The target is a DUF4376 domain-containing protein from Chitiniphilus.

Target sequence: MADKPELDINAARFELLSRLPAWETAERAAGIDHAGRRWLTTPEALQDIRDSLLAGMVPGGVWVDAAREVIPMTLGELQTLWTACVERGAAIYQRRLELEAQIAQMDREQLASFMPSWPEEIVG

Starting minibinder sequence: VSLLERVVERWLDRFPDKFDVLLDAVIEELEAELLAADDDGDGDSRRRNRATLRFFRRRRRRRRRRRAAAA

Modelled complex:
């Protein structure tokens, strides 16, 4: 007969896996520290950076940081910010793959207490 | 609507509290670029900049008229 514990484990894994897209979206949108400032990395903010770089211009020679301060910005500086955003996005995606692999190997007790996180944020 | 015009309009919509500062900065940059340009440069770039400048100057005139009418 189908084992209830086995079915519960598979359902728990599926539930945790189904939460990882939301975790990734939140991490991507959480902003980035770059050049001594916090910058927004929401989908809309990233779209604006991409579009400005594609156009080859920084509108008005300025950008707006996460604190809503208007900051002088060259095209080269905006490219560097974009590169940092891409690198963080790649790190987030890689972490999601690691979390998926971890969830696949967890027992029931581990699944019950699991919370997506970064290794550097785990204390103790 | 050009890519730059789309980017600036999205920006303005995201930061309504900075609208006038951002719009002025865009207009000043385009004005400075057109004053510094000569004809042996990229003529298509100059034409795009003039069209873009006209677009944002119209936006600023409409906003100033709305503020004056509300005063």
């Amino acid at each position: 007969m189908a084992d209830k514990p086995e079915l519960d484990i598979n359902a728990a894994r599926f539930e945790l896996l189904s939460r990882l897209p939301a975790w990734e979206t939140a991490e991507r949108a959480a902003g980035i520290d770059h050049a001594g400032r916090r910058w927004l990395t929401t989908p809309e903010a990233l779209q604006d950076i991409r579009d400005s770089l594609l156009a080859g211009m920084v509108p008005g020679g300025v950008w707006v940081d996460a604190a809503r301060e208007v900051i002088p910005m060259t095209l080269g500086e905006l490219q560097t910010l974009w590169t940092a955003c891409v690198e963080r996005g790649a790190a987030i995606y890689q972490r999601r793959l690691e979390l998926e692999a971890q969830i696949a190997q967890m027992d029931r007790e581990q699944l019950a207490s699991f919370m997506p996180s970064w290794p550097e944020e785990i204390v103790g | 609507v050009s890519l730059l015009e789309r980017v600036v309009e999205r920006w303005l919509d995201r930061f309504p509290d900075k609208f006038d500062v951002l719009l002025d900065a865009v207009i000043e940059e385009l004005e400075a670029e057109l004053l510094a340009a000569d004809d042996d440069g990229d003529g298509d770039s100059r034409r795009r900049n003039r069209a873009t400048l006209r677009f944002f100057r119209r936006r600023r005139r409409r906003r100033r008229r709305r503020r004056a009418a509300a005063a």

All structures and outcomes here are computed rather than measured, and real binding may differ.

## Step 1: Leu4→Tyr

Leu4, in the binder's first helix, rests against target Met57 and Pro59. Changing it to tyrosine does essentially nothing to predicted binding, so the starting design remains the parent. Tyr4 touches only Met57, which suggests that this position can spare its proline contact.

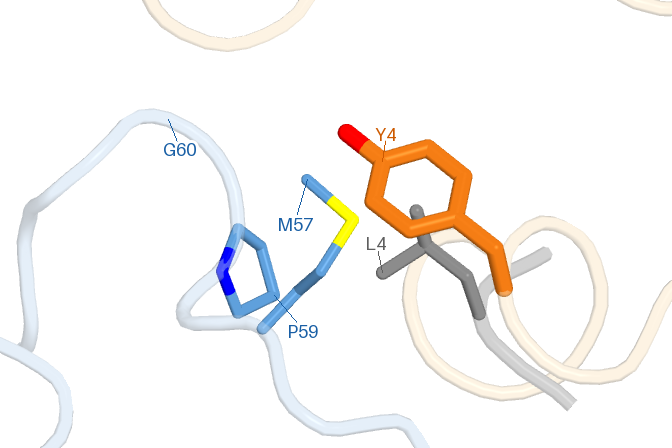
Leu4→Tyr beside target Met57, Pro59 and Gly60, with the old side chain gray, the new one orange and target residues blue. Throughout, dashed lines are the polar contacts of just the one model drawn; the text follows the consensus of the predictions, so the two can differ.

## Step 2: Arg10→Phe

Arg10, in helix 1, lies against target Gln47 and forms a salt bridge with Asp51. Per the model, binding drops sharply with phenylalanine here, and the change is discarded. The variant cannot be placed reliably on the target. A neutral ring is probably a poor partner for this acidic surface.

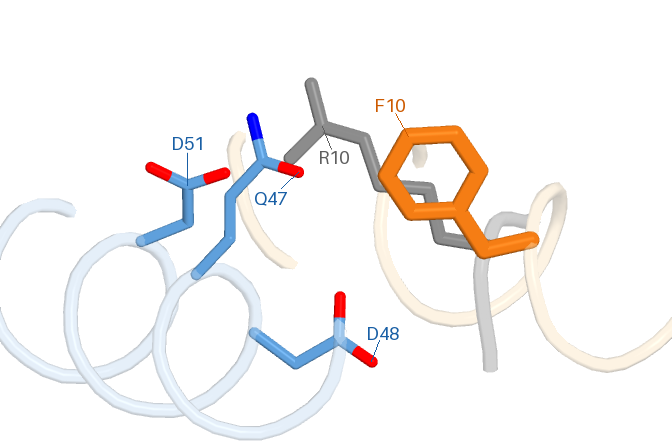
Arg10→Phe overlaid on the parent's pose, near target Gln47, Asp48 and Asp51.

## Step 3: Arg10→Val and Ala25→Ser

Valine replaces the arginine paired with target Asp51, while serine replaces a helix 2 alanine touching target Gly60. The pair is predicted to leave the binder far less able to bind, and neither is kept. No dependable complex emerges. The missing charge is a plausible cause, but the serine's share is unknown.

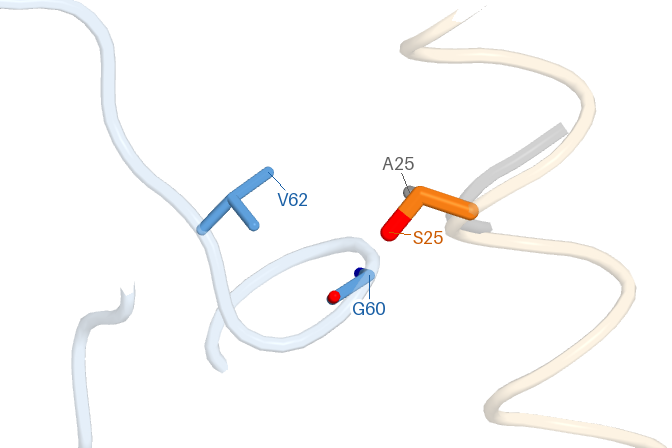
Ala25→Ser overlaid on the parent's pose, near target Gly60 and Val62.

## Step 4: Trp11→Ile and Asp17→Trp

Trp11 in helix 1 sits against target Pro59, Val62 and Trp63, and Asp17 in the following loop pairs with target Arg68. Built into the parent, these changes greatly loosen modelled binding and are dropped. The binder's placement becomes uncertain. Isoleucine may cover too little of the hydrophobic patch, the lost salt bridge may matter, or both.

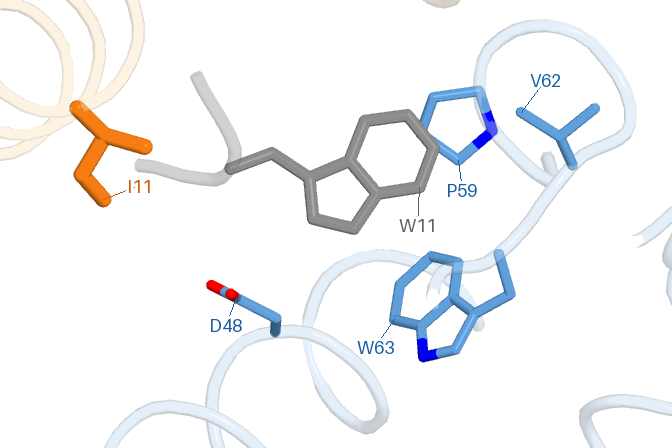
Trp11→Ile overlaid on the parent's pose, near target Asp48, Pro59, Val62 and Trp63.

## Step 5: Val26→Met

Val26 in helix 2 meets the target loop at Pro59 and Gly60. Methionine reduces predicted binding, so valine stays. Met26 touches the same residues, and hydrogen bonds appear between binder Trp11 and target Asp48 and, through backbone, between binder Arg14 and target Arg68. These contacts do not explain the decline.

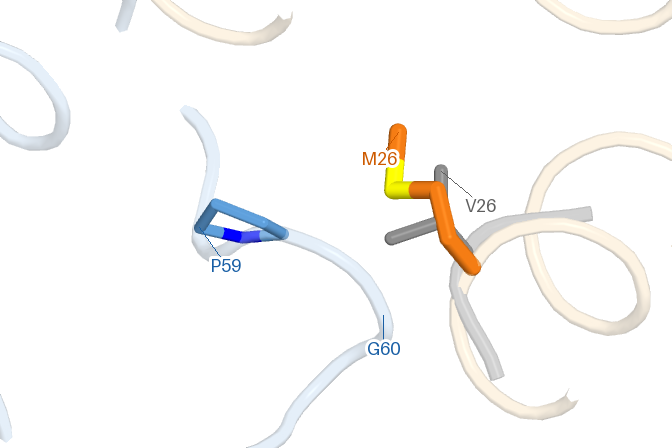
Val26→Met beside target Pro59 and Gly60.

## Step 6: Arg14→Lys and Asp17→Tyr

Arg14, at the end of helix 1, touches target Glu44 and forms a salt bridge with Asp48, while binder Asp17 pairs with target Arg68. Computed binding moves steeply downward after these changes, and the parent stands. The variant has no trustworthy pose. Lysine is shorter and tyrosine is uncharged, so either salt bridge could be affected.

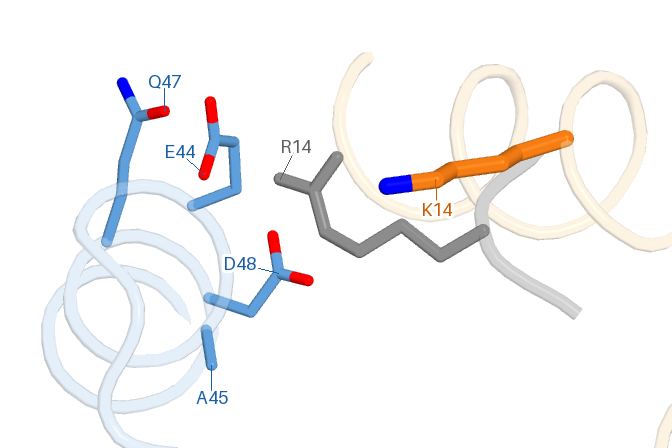
Arg14→Lys overlaid on the parent's pose, near target Glu44, Gln47 and Asp48.

## Step 7: Val7→Lys

Val7 in helix 1 lies against target Asp51. Lysine is expected to leave the binder much less able to bind and is not adopted. The model finds no convincing arrangement of the two proteins. Despite the nearby acid, there may be too little room for a long, charged side chain.

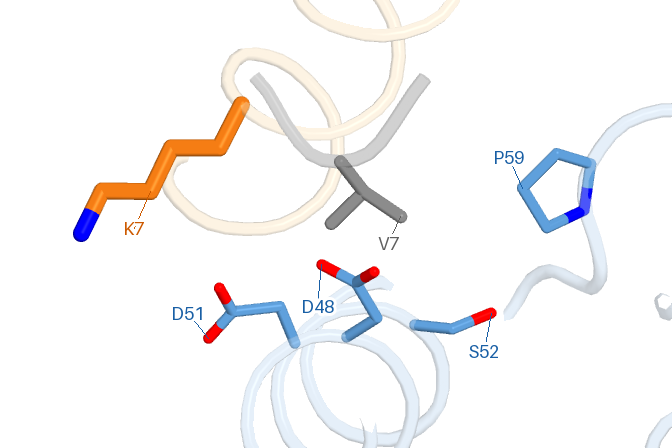
Val7→Lys overlaid on the parent's pose, near target Asp48, Asp51, Ser52 and Pro59.

## Step 8: Leu3→Ala

Leu3, near the start of helix 1, contacts target Asp51 and Leu54. Placed in the parent, alanine roughly preserves predicted binding, and leucine is retained. Ala3 reaches only Asp51, while a backbone hydrogen bond appears between binder Arg14 and target Arg68. The Leu54 contact seems either modest in value or compensated.

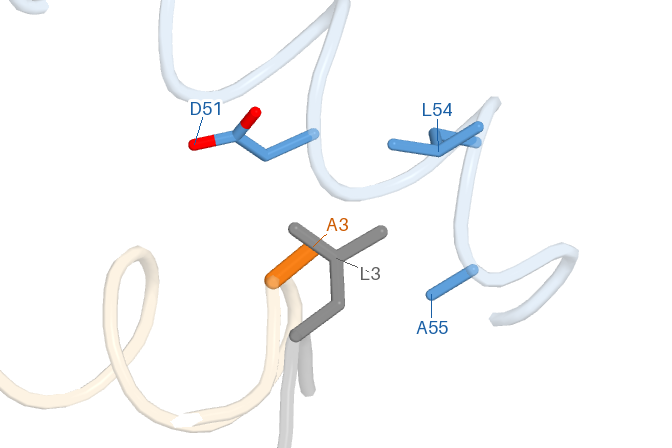
Leu3→Ala beside target Asp51, Leu54 and Ala55.

## Step 9: Glu5→Gln

Glu5 in helix 1 makes no consistent contact with the target. Glutamine improves predicted binding, and this variant becomes the parent. Gln5 also stays off the interface, though binder Glu29 now touches target Met57. Removing a negative charge may help against an acidic site, but no direct contact explains the gain.

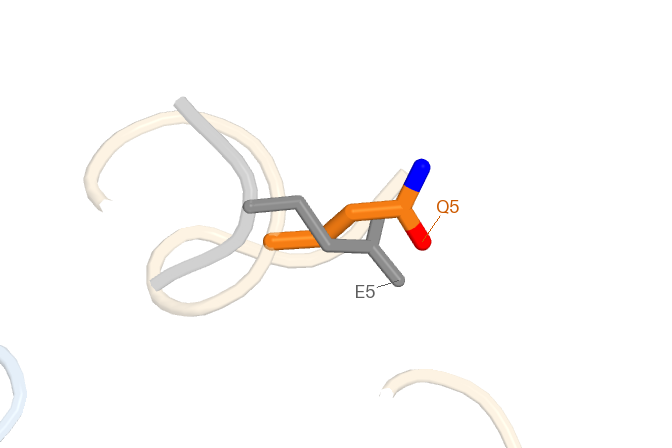
Glu5→Gln, with no target residue near enough to draw.

## Step 10: Arg10→Met and Phe15→Leu

In this parent, Arg10 touches target Gln47 and pairs with both Asp48 and Asp51, while Phe15 in the binder's loop rests on target Val64. Per the model, binding falls far below the parent's, and both changes are discarded. No reliable pose remains. Methionine offers length without charge, a likely problem, although the lost ring may contribute.

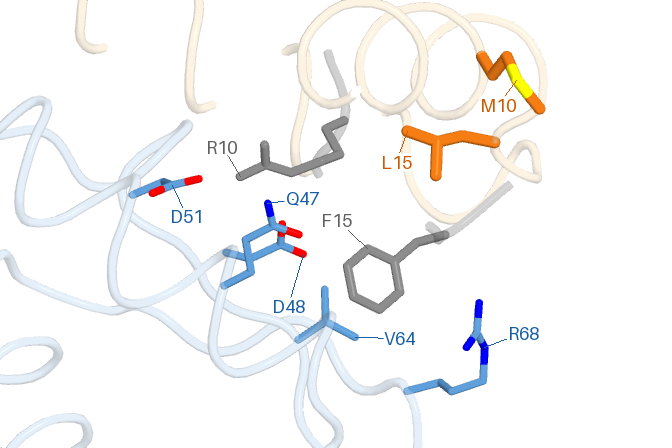
Arg10→Met and Phe15→Leu overlaid on the parent's pose, near target Gln47, Asp48, Asp51, Val64 and Arg68.

## Step 11: Leu3→Arg and Arg10→Lys

Binder Leu3 now contacts target Leu54 and Ala55, and binder Arg10 bridges the two target aspartates. The changes are predicted to leave the binder less able to bind, so neither carries forward. Arg3 only grazes its neighbours, Lys10 keeps just the Asp51 salt bridge, and binder Glu29 loses target Met57. Positive charge at position 10 may be what preserves a pose, while either change could account for the decline.

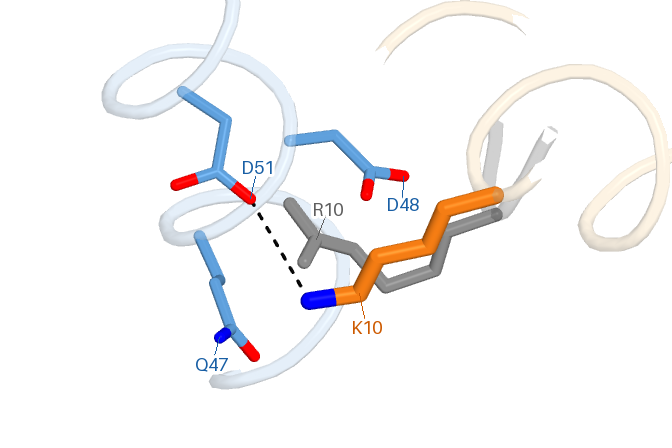
Arg10→Lys beside target Gln47, Asp48 and Asp51.

## Step 12: Glu29→Gln

Glu29 in helix 2 touches target Met57 and Gly60 and hydrogen-bonds to the Gly60 backbone. Engineered into the parent, glutamine tightens modelled binding and is carried forward. Gln29 keeps those contacts and adds a hydrogen bond to the backbone of target Val58. Its amide can donate as well as accept hydrogen bonds, which probably suits this exposed backbone better than a carboxylate does.

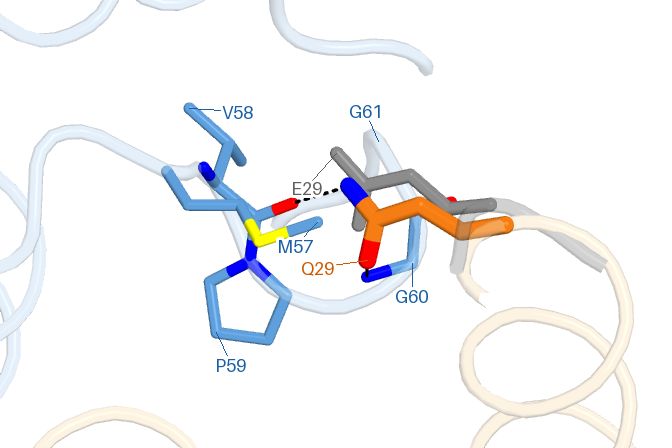
Glu29→Gln beside target Met57, Val58, Pro59, Gly60 and Gly61.

## Step 13: Leu3→Phe and Asn49→Tyr

Binder Leu3 lies against target Asp51, Leu54 and Ala55, whereas Asn49 in helix 3 has no lasting target contact. Together the changes improve predicted binding, and both enter the parent. Phe3 keeps the same neighbours, and Tyr49 reaches target Met57.

Along helix 1, Arg10 gains packing against target Asp51, as do Trp11 and Arg14 against target Asp48. Binder Leu4 and Val7 lose target Pro59, and Val7 also loses Asp48. Either ring may bury more surface, but their contributions cannot be separated.

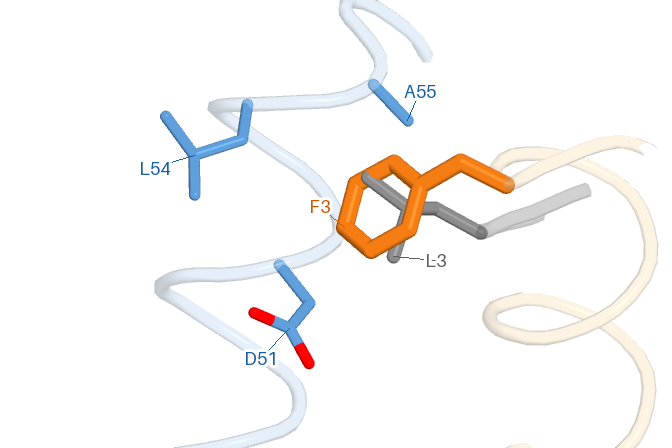
Leu3→Phe beside target Asp51, Leu54 and Ala55.

## Step 14: Arg10→Leu

Binder Arg10 now presses against target Gln47 and Asp51, with salt bridges to Asp48 and Asp51. With leucine, computed binding moves sharply downward, so arginine stays. The binder again has no well-defined placement. This single change supports the inference that hydrophobic packing cannot stand in for the charge pairing here.

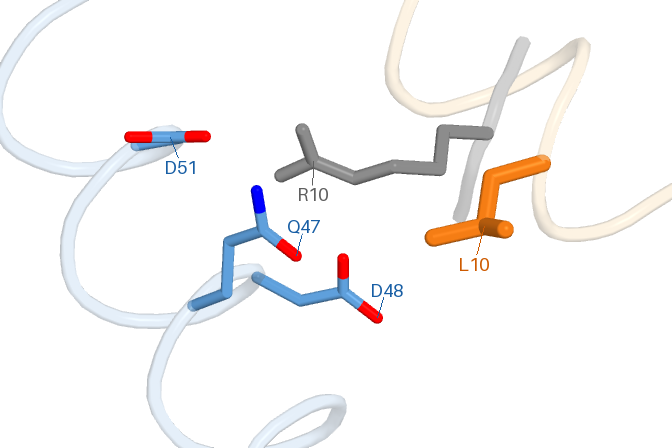
Arg10→Leu overlaid on the parent's pose, near target Gln47, Asp48 and Asp51.

## Step 15: Arg48→Gln

The binder's Arg48, in helix 3, has no regular partner on the target. Glutamine is expected to leave the binder about as able to bind, and the parent is unchanged. Gln48 likewise finds no partner, which probably explains the tolerance, although binder Arg10 loses its packing against target Asp51.

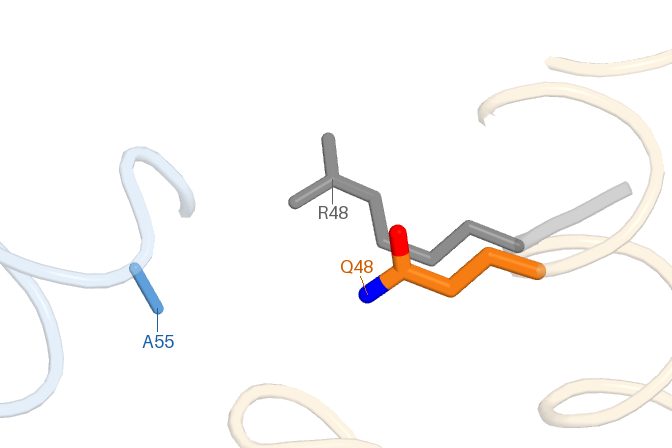
Arg48→Gln with target Ala55.

## Step 16: Leu22→Ile

Leu22 in helix 2 nestles against target Val64 and Val70. Introduced into the parent, isoleucine greatly loosens predicted binding and is rejected. Ile22 only brushes Val64 and misses Val70. Packing is also lost between binder Arg10 and target Gln47 and Asp51, and between binder Lys18 and target Arg68. Branching closer to the backbone may spoil the fit and unsettle the wider interface.

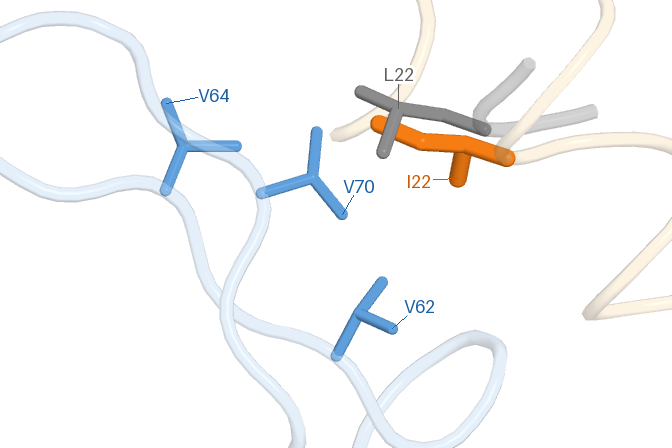
Leu22→Ile beside target Val62, Val64 and Val70.

## Step 17: Lys18→Arg

Lys18, in the binder's loop, lies along target Arg68 and Val70 and hydrogen-bonds to the Arg68 backbone. Arginine reduces predicted binding, so lysine remains. Arg18 keeps the hydrogen bond and the Val70 contact but no longer packs against Arg68.

Helix 1 contacts also shift: Leu4 and Val7 regain those lost in step 13, while Phe3, Arg10 and Trp11 lose packing against target Ala55, Asp51 and Asp48, respectively. The bulkier charged group may sit less comfortably beside the target's arginine.

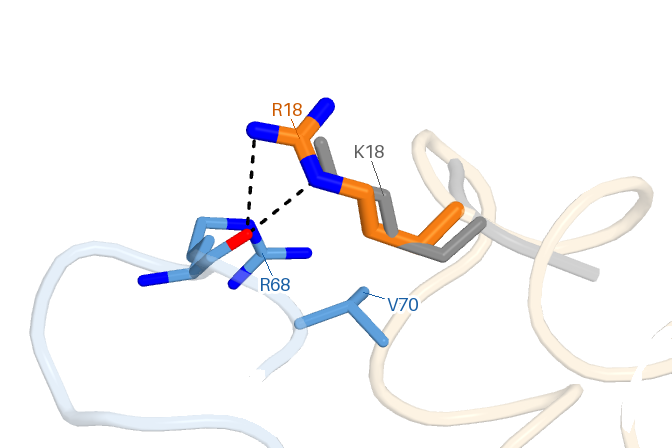
Lys18→Arg beside target Arg68 and Val70.

## The resulting design

The best design comes from step 13 and carries Glu5→Gln, Glu29→Gln, Leu3→Phe and Asn49→Tyr. It is predicted to bind far better than the starting design, with a confidently modelled interface.

Final sequence: VSFLQRVVERWLDRFPDKFDVLLDAVIEQLEAELLAADDDGDGDSRRRYRATLRFFRRRRRRRRRRRAAAA

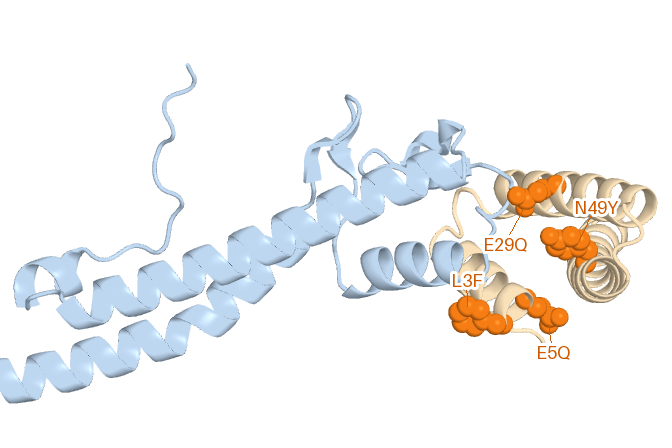
The final complex, with the target pale blue, the binder pale orange and side chains that differ from the start as orange spheres.

## What this target wants

The predictions favor positive charge facing the target's acidic helix, especially binder Arg10 against Asp48 and Asp51. Every variant with a hydrophobic residue at position 10 fares far worse. Binder Trp11 and Phe15 supply aromatic packing, and Arg14 and Asp17 supply salt bridges, though these four are only changed alongside other residues.

The target loop from Met57 to Gly60 is best served in the models by an amide at binder position 29 that bonds to its backbone. Aromatic residues at binder positions 3 and 49 are favored as a pair, and glutamine is preferred to glutamate at position 5. Binder positions 4 and 48 tolerate the changes tried.

Shape appears to matter as well as chemistry. The predictions favor keeping the binder's compact valines at 7 and 26, lysine at 18 and leucine at 22. They argue against lysine at 7, methionine at 26, and even the seemingly conservative Lys18→Arg and Leu22→Ile.